# Mutating a nanobody against a DUF2141 domain-containing protein

The target, a DUF2141 domain-containing protein: MLSLAAAALMFAAQPGTVTVQFTSLTPDKGTVMVQLCEAAEFSTFTCRRRQGIAVKGNTVTATFDNIPAGRYAVTAFQDENNDGRLARNLMGVPTEPWAFSGKPEFLMGPPSFDSVAIDVPATGKSLSLKMQK

The starting nanobody, numbered sequentially: QVKLEESGGGLVQAGRSLRLSCAASEHISSIDLMGWFRQAPGKERESVAVIYWDDGDSSYADSVKGRFTISRDNAKKTLYLQMNSLKPEDTAVYYCAAIEGEFSLFSSWGQGTQVTVSS

Co-folded model of the target and the binder:
């Protein structure tokens, strides 16, 4: 008997905190590799705030603490075989689940920071991202 | 803006070898995957081989397995294709291509180098 208010508190924003729920994962397989990127580090896709979270079930939640107010991008993929990278076929197309915040543009190379950036207020940010394949 | 430049193509007799090179410009901030593609006259462009830049893990089209070897030199930012036991059906323009960044597609392409294998 969980009230709607109690369920909302499980995902409510907290000051200095960014919480991201990833859904539609391949169940019980591998690790979600997630990054929270500032604009200056986004072009390298090697952001200092990183986590790997083992997948249990089909949903994973990542929490980043001590996050100043600002603009950030979330990137993630499900590393199904734990080799540390996003798997691709011979045409270079990803074959593992992935997600970005925002509305990424894949057609002309890496998405721009502006296309994927979210605003994180001092009060914190919570969001849910559905993995794509 | 990645600049890729192929070299090493030419005319060669069937059964012989060629080694292609692809120099990537210093302006590449990161490379996730590189590959060789080819296009014969009147045919669609096809993937020949790809290599992950960090650890050298590679994959090949069935038509070239056992004959071609893809490799790279991280320090020189150079991709190679060793083509052994060449056949007339390997005749094509060979293109080098790169994926920059972990979430992009092949978006950087070289101008191509002609390989012609005579019978």
């Amino acid at each position: 008997m969980l009230s709607l208010a109690a369920a909302a508190l499980m995902f409510a924003a907290q000051p200095g905190t960014v919480t991201v729920q990833f859904t539609s994962l391949t169940p019980d397989k591998g690790t979600v590799m997630v990054q929270l990127c500032e604009a200056a580090e986004f072009s390298t896709f090697t952001c200092r705030r990183r986590q790997g979270i083992a997948v249990k079930g089909n949903t994973v939640t990542a929490t980043f603490d001590n996050i100043p107010a600002g603009r950030y991008a979330v990137t993630a993929f499900q590393d199904e075989n734990n080799d540390g990278r996003l798997a691709r076929n011979l045409m270079g197309v990803p074959t593992e689940p992935w997600a970005f915040s925002g509305k990424p543009e894949f057609l002309m190379g890496p998405p721009s920071f502006d296309s994927v950036a979210i605003d994180v207020p001092a009060t914190g940010k919570s969001l849910s991202l559905k993995m794509q394949k | 803006q990645v600049k890729l430049e192929e070299s090493g193509g030419g005319l060669v007799q069937a059964g012989r070898s060629l080694r292609l090179s692809c120099a990537a410009s210093e302006h590449i901030s990161s490379i996730d995957l590189m590959g060789w593609f080819r296009q014969a006259p009147g045919k669609e462009r096809e993937s020949v081989a790809v290599i992950y830049w960090d650890d050298g893990d590679s994959s090949y089209a069935d038509s070239v397995k056992g004959r071609f070897t893809i490799s790279r030199d991280n320090a020189k930012k150079t991709l190679y294709l060793q083509m052994n036991s060449l056949k007339p059906e390997d005749t094509a323009v060979y293109y080098c291509a790169a994926i920059e960044g972990e979430f992009s597609l092949f978006s950087s392409w070289g101008q191509g180098t002609q390989v012609t294998v005579s019978s």

All structures and binding outcomes here are predicted by computation rather than measured.

## 1. S104->T

What does an extra methyl group do in the binder's CDR3 loop, with S104->T? The mutant ranks lower than the starting design, which remains the incumbent. Serine rests against target P110 and hydrogen-bonds through its backbone to target R88. With threonine, no reliable binding arrangement emerges, perhaps because branching crowds this spot.

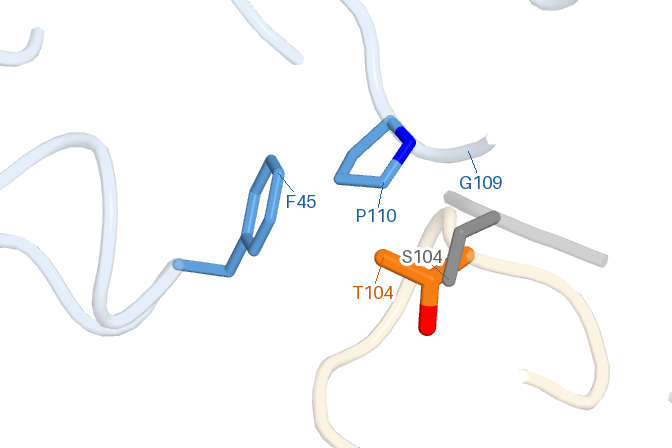
S104->T near target F45, G109 and P110, with the old side chain gray, the new orange and target residues blue. The close-ups each come from a single predicted structure, whose polar contacts are dashed; the description keeps to bonds found in a majority of the models.

## 2. L105->R

Can the neighboring binder position take a charge, L105->R? The mutant ranks about the same, and leucine stays. Leucine only grazes target G92, V93, P94 and F106. Arginine settles against V93 and P94, but that closer contact brings no predicted advantage.

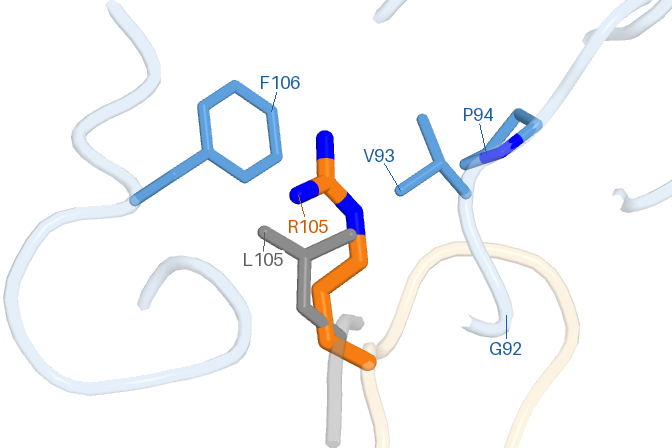
L105->R beside target G92, V93, P94 and F106.

## 3. F106->S

What if F106->S trades a CDR3 ring for a small polar group? It ranks far worse. Phenylalanine lies against target M91 and G92, while the serine mutant cannot be placed with confidence. Lost nonpolar contact is a plausible cause.

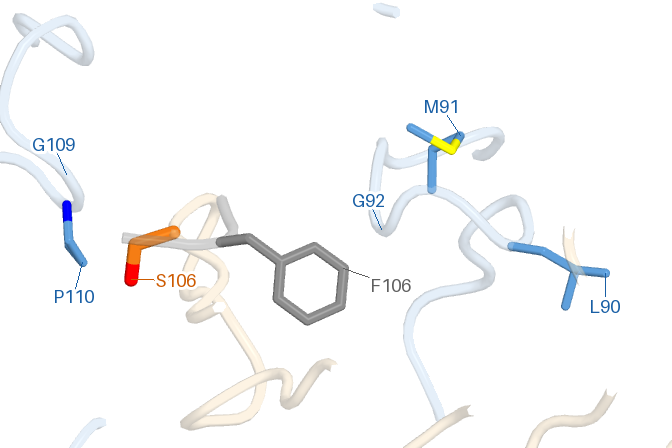
F106->S with target L90, M91, G92, G109 and P110.

## 4. S107->V

How does a branched, nonpolar residue fare in CDR3, with S107->V? This mutant ranks far lower, and its position on the target is uncertain. Serine has no steady target contact to lose, so the contacts leave the drop unexplained.

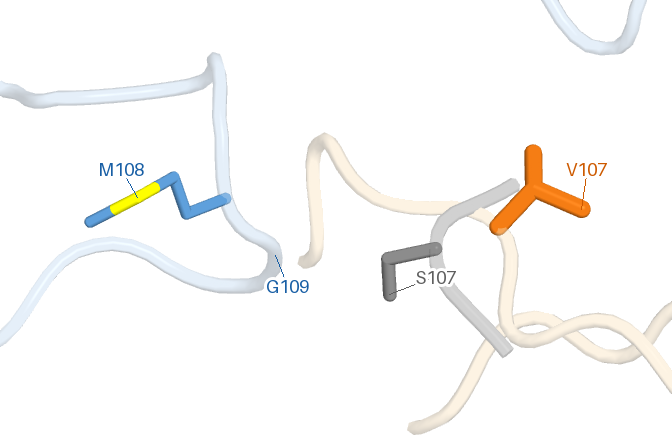
S107->V, overlaid on the incumbent's pose, near target M108 and G109.

## 5. S107->L

And S107->L, which branches farther from the binder's backbone? It too ranks far worse than the incumbent, with no dependable placement. Valine's particular shape is therefore unlikely to be the whole explanation. Both mutations might alter the loop's conformation.

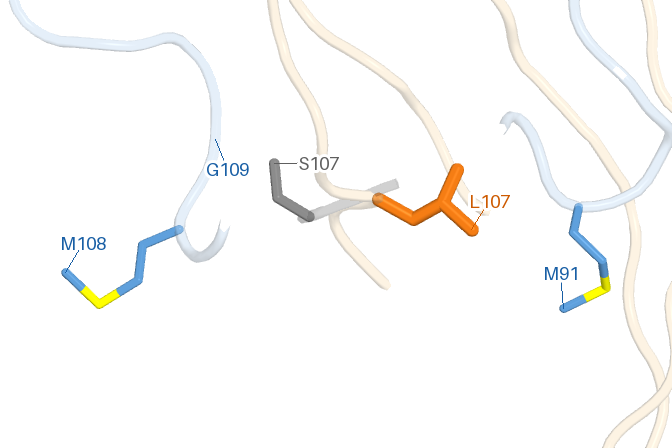
S107->L, overlaid on the incumbent's pose, near target M91, M108 and G109.

## 6. D57->W

What happens when D57->W puts an aromatic ring in the binder's CDR2? The design ranks much lower. Aspartate forms a salt bridge with target R85, which neutral, bulky tryptophan cannot make. That may be why the mutant finds no convincing fit.

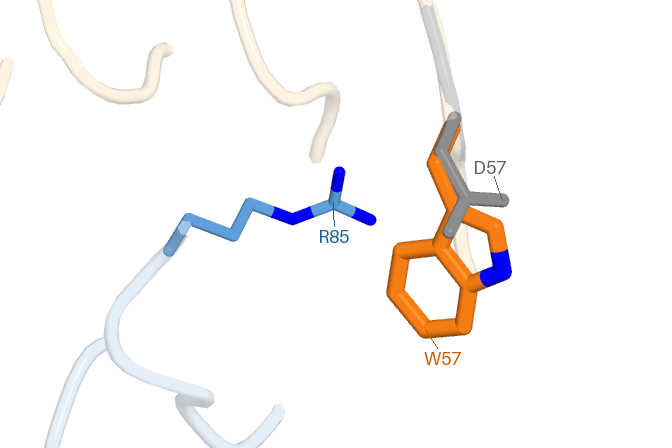
D57->W, overlaid on the incumbent's pose, beside target R85.

## 7. E102->M

What about replacing an acid in CDR3, E102->M? The mutant ranks higher and becomes the incumbent. Like glutamate, methionine contacts target F77 and makes a backbone hydrogen bond to target R88, but it also reaches target F45. A flexible, uncharged chain probably suits those two rings better than a carboxylate does.

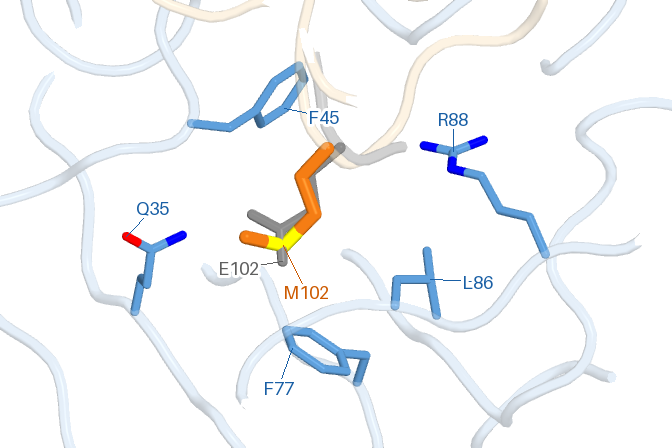
E102->M among target Q35, F45, F77, L86 and R88.

## 8. S30->N, F106->W, S107->F

With M102 in place, how do the binder mutations S30->N, F106->W and S107->F fare together? They rank better, and all three are carried forward.

In CDR1, N30 hydrogen-bonds to target T46, where serine had no steady partner. Binder F106 lay against target M91 and G92, whereas the broader tryptophan meets target F45, F100, F106, G109, P110 and P111. Such aromatic and proline rings generally make good partners for tryptophan. Binder F107 now covers target G92, a contact serine lacked.

The pose also shifts. Binder F103 gains target M33, V34 and Q35 while leaving F45 and L86, and binder I99 loses target G92. This new setting may explain why position 107 accepts phenylalanine when valine and leucine fared poorly, though no single mutation can be credited.

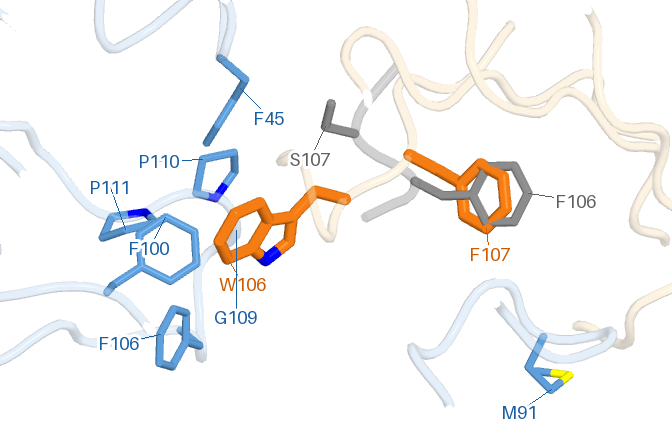
F106->W and S107->F near target F45, M91, F100, F106 and P110, with the old binder overlaid on the new pose.

## 9. M102->Q, W106->G, F107->L

Where do M102->Q, W106->G and F107->L leave the binder? It ranks far lower, without a trustworthy pose. In the incumbent, M102 touches target F77, W106 fills the aromatic and proline patch, and F107 meets target G92. Removing two rings and adding polarity probably erodes this packing, although the effects cannot be separated.

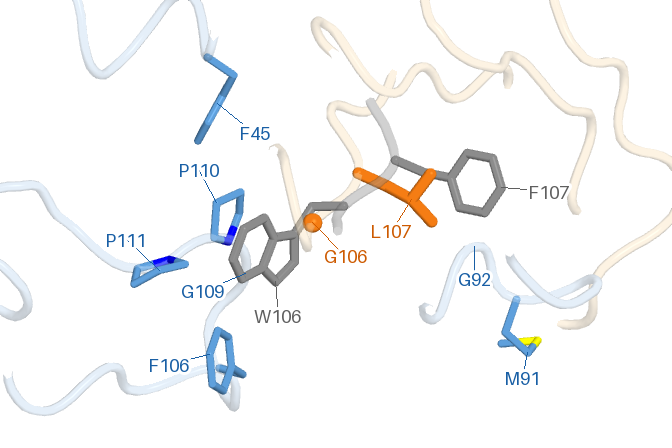
W106->G and F107->L with target F45, M91, G92, F106 and P110.

## 10. Y52->D, I99->Q, S104->Y

What follows from the binder mutations Y52->D, I99->Q and S104->Y? The mutant ranks much worse, and its placement is unresolved. All three original residues engage target R88: Y52 hydrogen-bonds to its backbone, I99 leans against it, and S104 offers a backbone hydrogen bond. Y52 also touches target R85, and S104 target F45. Disturbing this cluster is a likely cause.

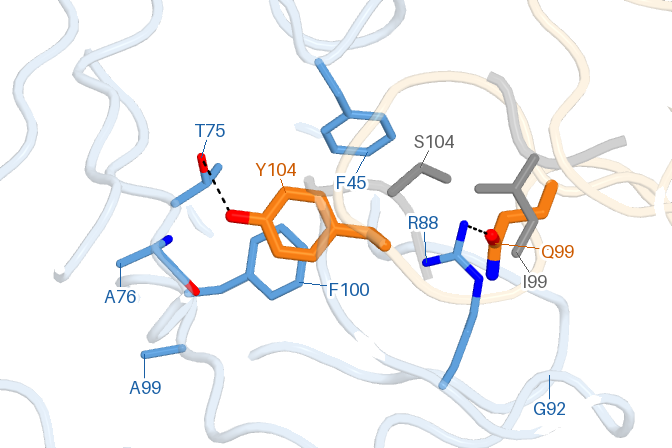
S104->Y and I99->Q among target F45, T75, A76, R88, G92 and F100.

## 11. I99->K, M102->S, W106->M

How does CDR3 respond to I99->K, M102->S and W106->M? The combination ranks far worse and yields no reliable complex. Lysine brings positive charge where isoleucine touched target R88, serine shortens the reach toward target F77, and methionine removes the ring facing target F100 and P110. Any of these could contribute.

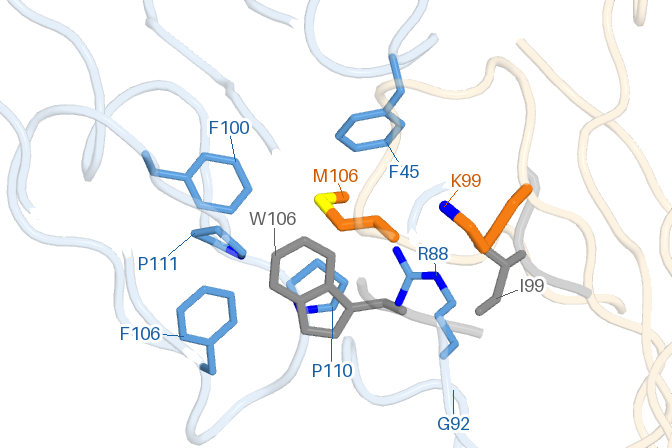
W106->M and I99->K with target F45, R88, F100, F106 and P110.

## 12. E100->Q, M102->Q, W106->S

What of three neutral, polar residues in CDR3: E100->Q, M102->Q and W106->S? The mutant ranks far lower. Binder Q100, like glutamate, only skims target T44 and F45, now also S43. Binder Q102 keeps methionine's contacts with target F77 and R88, and binder I99 regains target G92.

The largest change is at binder S106, which hydrogen-bonds to the backbone of target G109 and touches G109 and P110, but loses target F45, F100, F106 and P111. This suggests, without isolating the cause, that a hydrogen bond cannot replace broad aromatic packing.

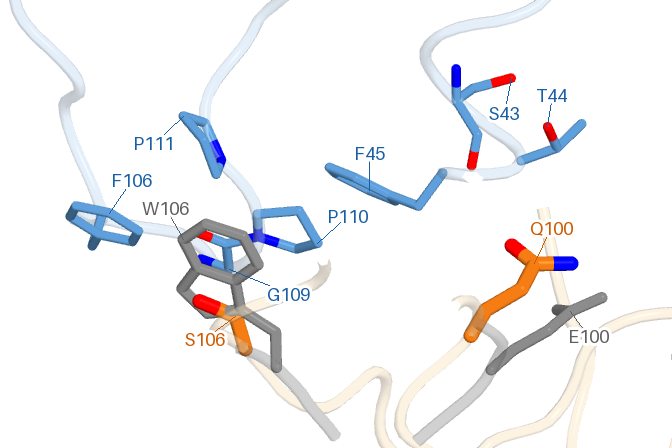
W106->S and E100->Q near target S43, T44, F45, G109 and P110.

## 13. I99->T

Does the binder mutation I99->T matter on its own? Yes, it ranks far worse, with no clear binding arrangement. Isoleucine sits against target R88. Threonine is similarly branched but smaller and polar, so nonpolar bulk seems important here, either for that contact or for supporting CDR3.

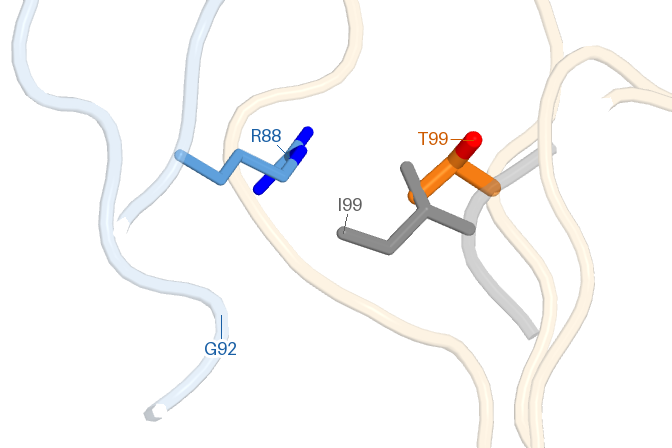
I99->T beside target R88 and G92.

## 14. N30->Q, D32->R, S59->N

What do N30->Q, D32->R and S59->N do in CDR1 and CDR2? Together they rank much lower and leave the pose in doubt. In the incumbent, N30 hydrogen-bonds to target T46, D32 forms a salt bridge with target R88, and S59 brushes target L90. Charge reversal opposite R88 is the natural suspect, but it is not tested alone.

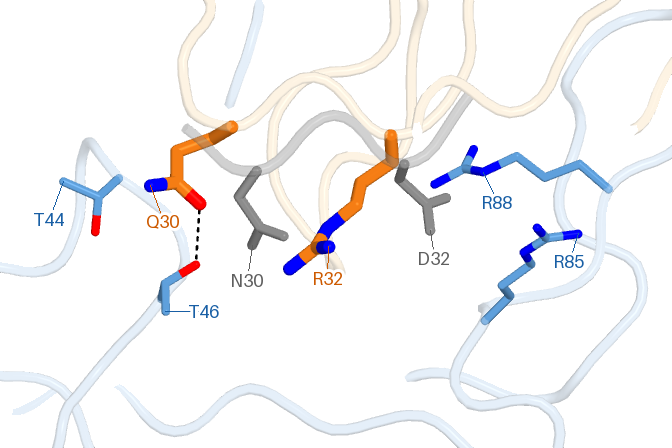
N30->Q and D32->R with target T44, T46, R85 and R88.

## 15. S59->K

What does a long, positive side chain do in CDR2, with S59->K? The mutant ranks higher and becomes the incumbent. Serine lightly touches target L90, while lysine brushes target R88, N89 and L90. Such faint contacts do not explain the gain.

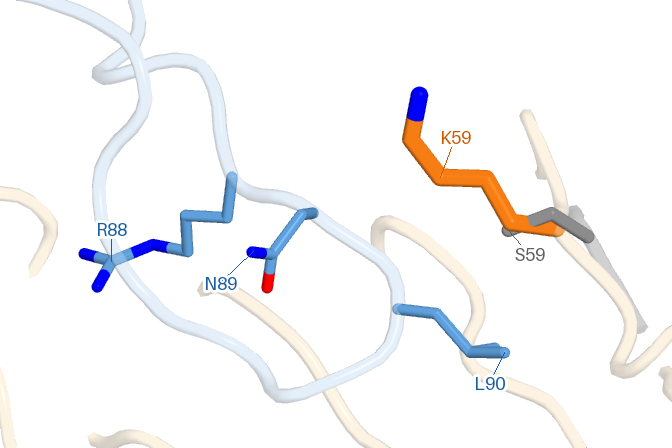
S59->K beside target R88, N89 and L90.

## What does this target want from a binder?

The best design carries S30->N, S59->K, E102->M, F106->W and S107->F, and ranks far better than the start, with a confidently predicted interface: QVKLEESGGGLVQAGRSLRLSCAASEHISNIDLMGWFRQAPGKERESVAVIYWDDGDSKYADSVKGRFTISRDNAKKTLYLQMNSLKPEDTAVYYCAAIEGMFSLWFSWGQGTQVTVSS

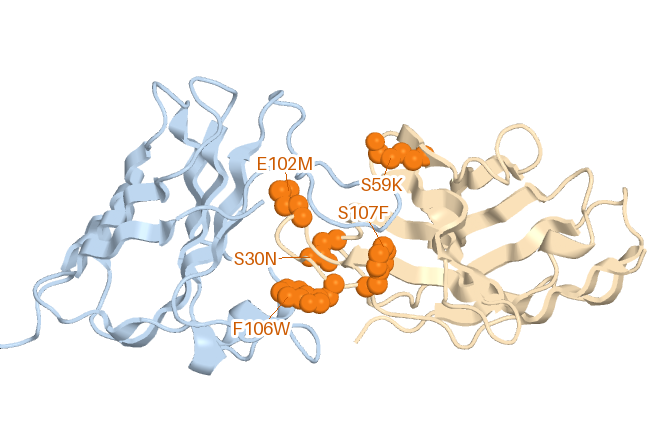
The final complex, with the target pale blue, the binder pale orange and side chains changed from the start as orange spheres.

The predictions favor large nonpolar side chains in CDR3: methionine at 102 against target F77, phenylalanine at 103 on the target strands around V34 and A76, and tryptophan at 106 in the aromatic and proline patch. Binder L105 extends this surface to target P94, W98 and F100, and binder F107 covers target G92.

Around the target's arginines, they favor acids supported by packing. Binder D54, D55 and D57 pair with target R85, while binder D32 pairs with target R88 alongside aromatic Y52 and nonpolar I99. Binder N30 reaches target T46, binder S47 and V50 hold target L90, and lysine is preferred at binder position 59 for unclear reasons.

On the binder, the predictions disfavor shrinking 106, making 99 polar, enlarging 104 or replacing the acids at 57 and probably 32. Bulk at 107 appears to depend on context, ranking higher only as phenylalanine accompanied by W106 and N30.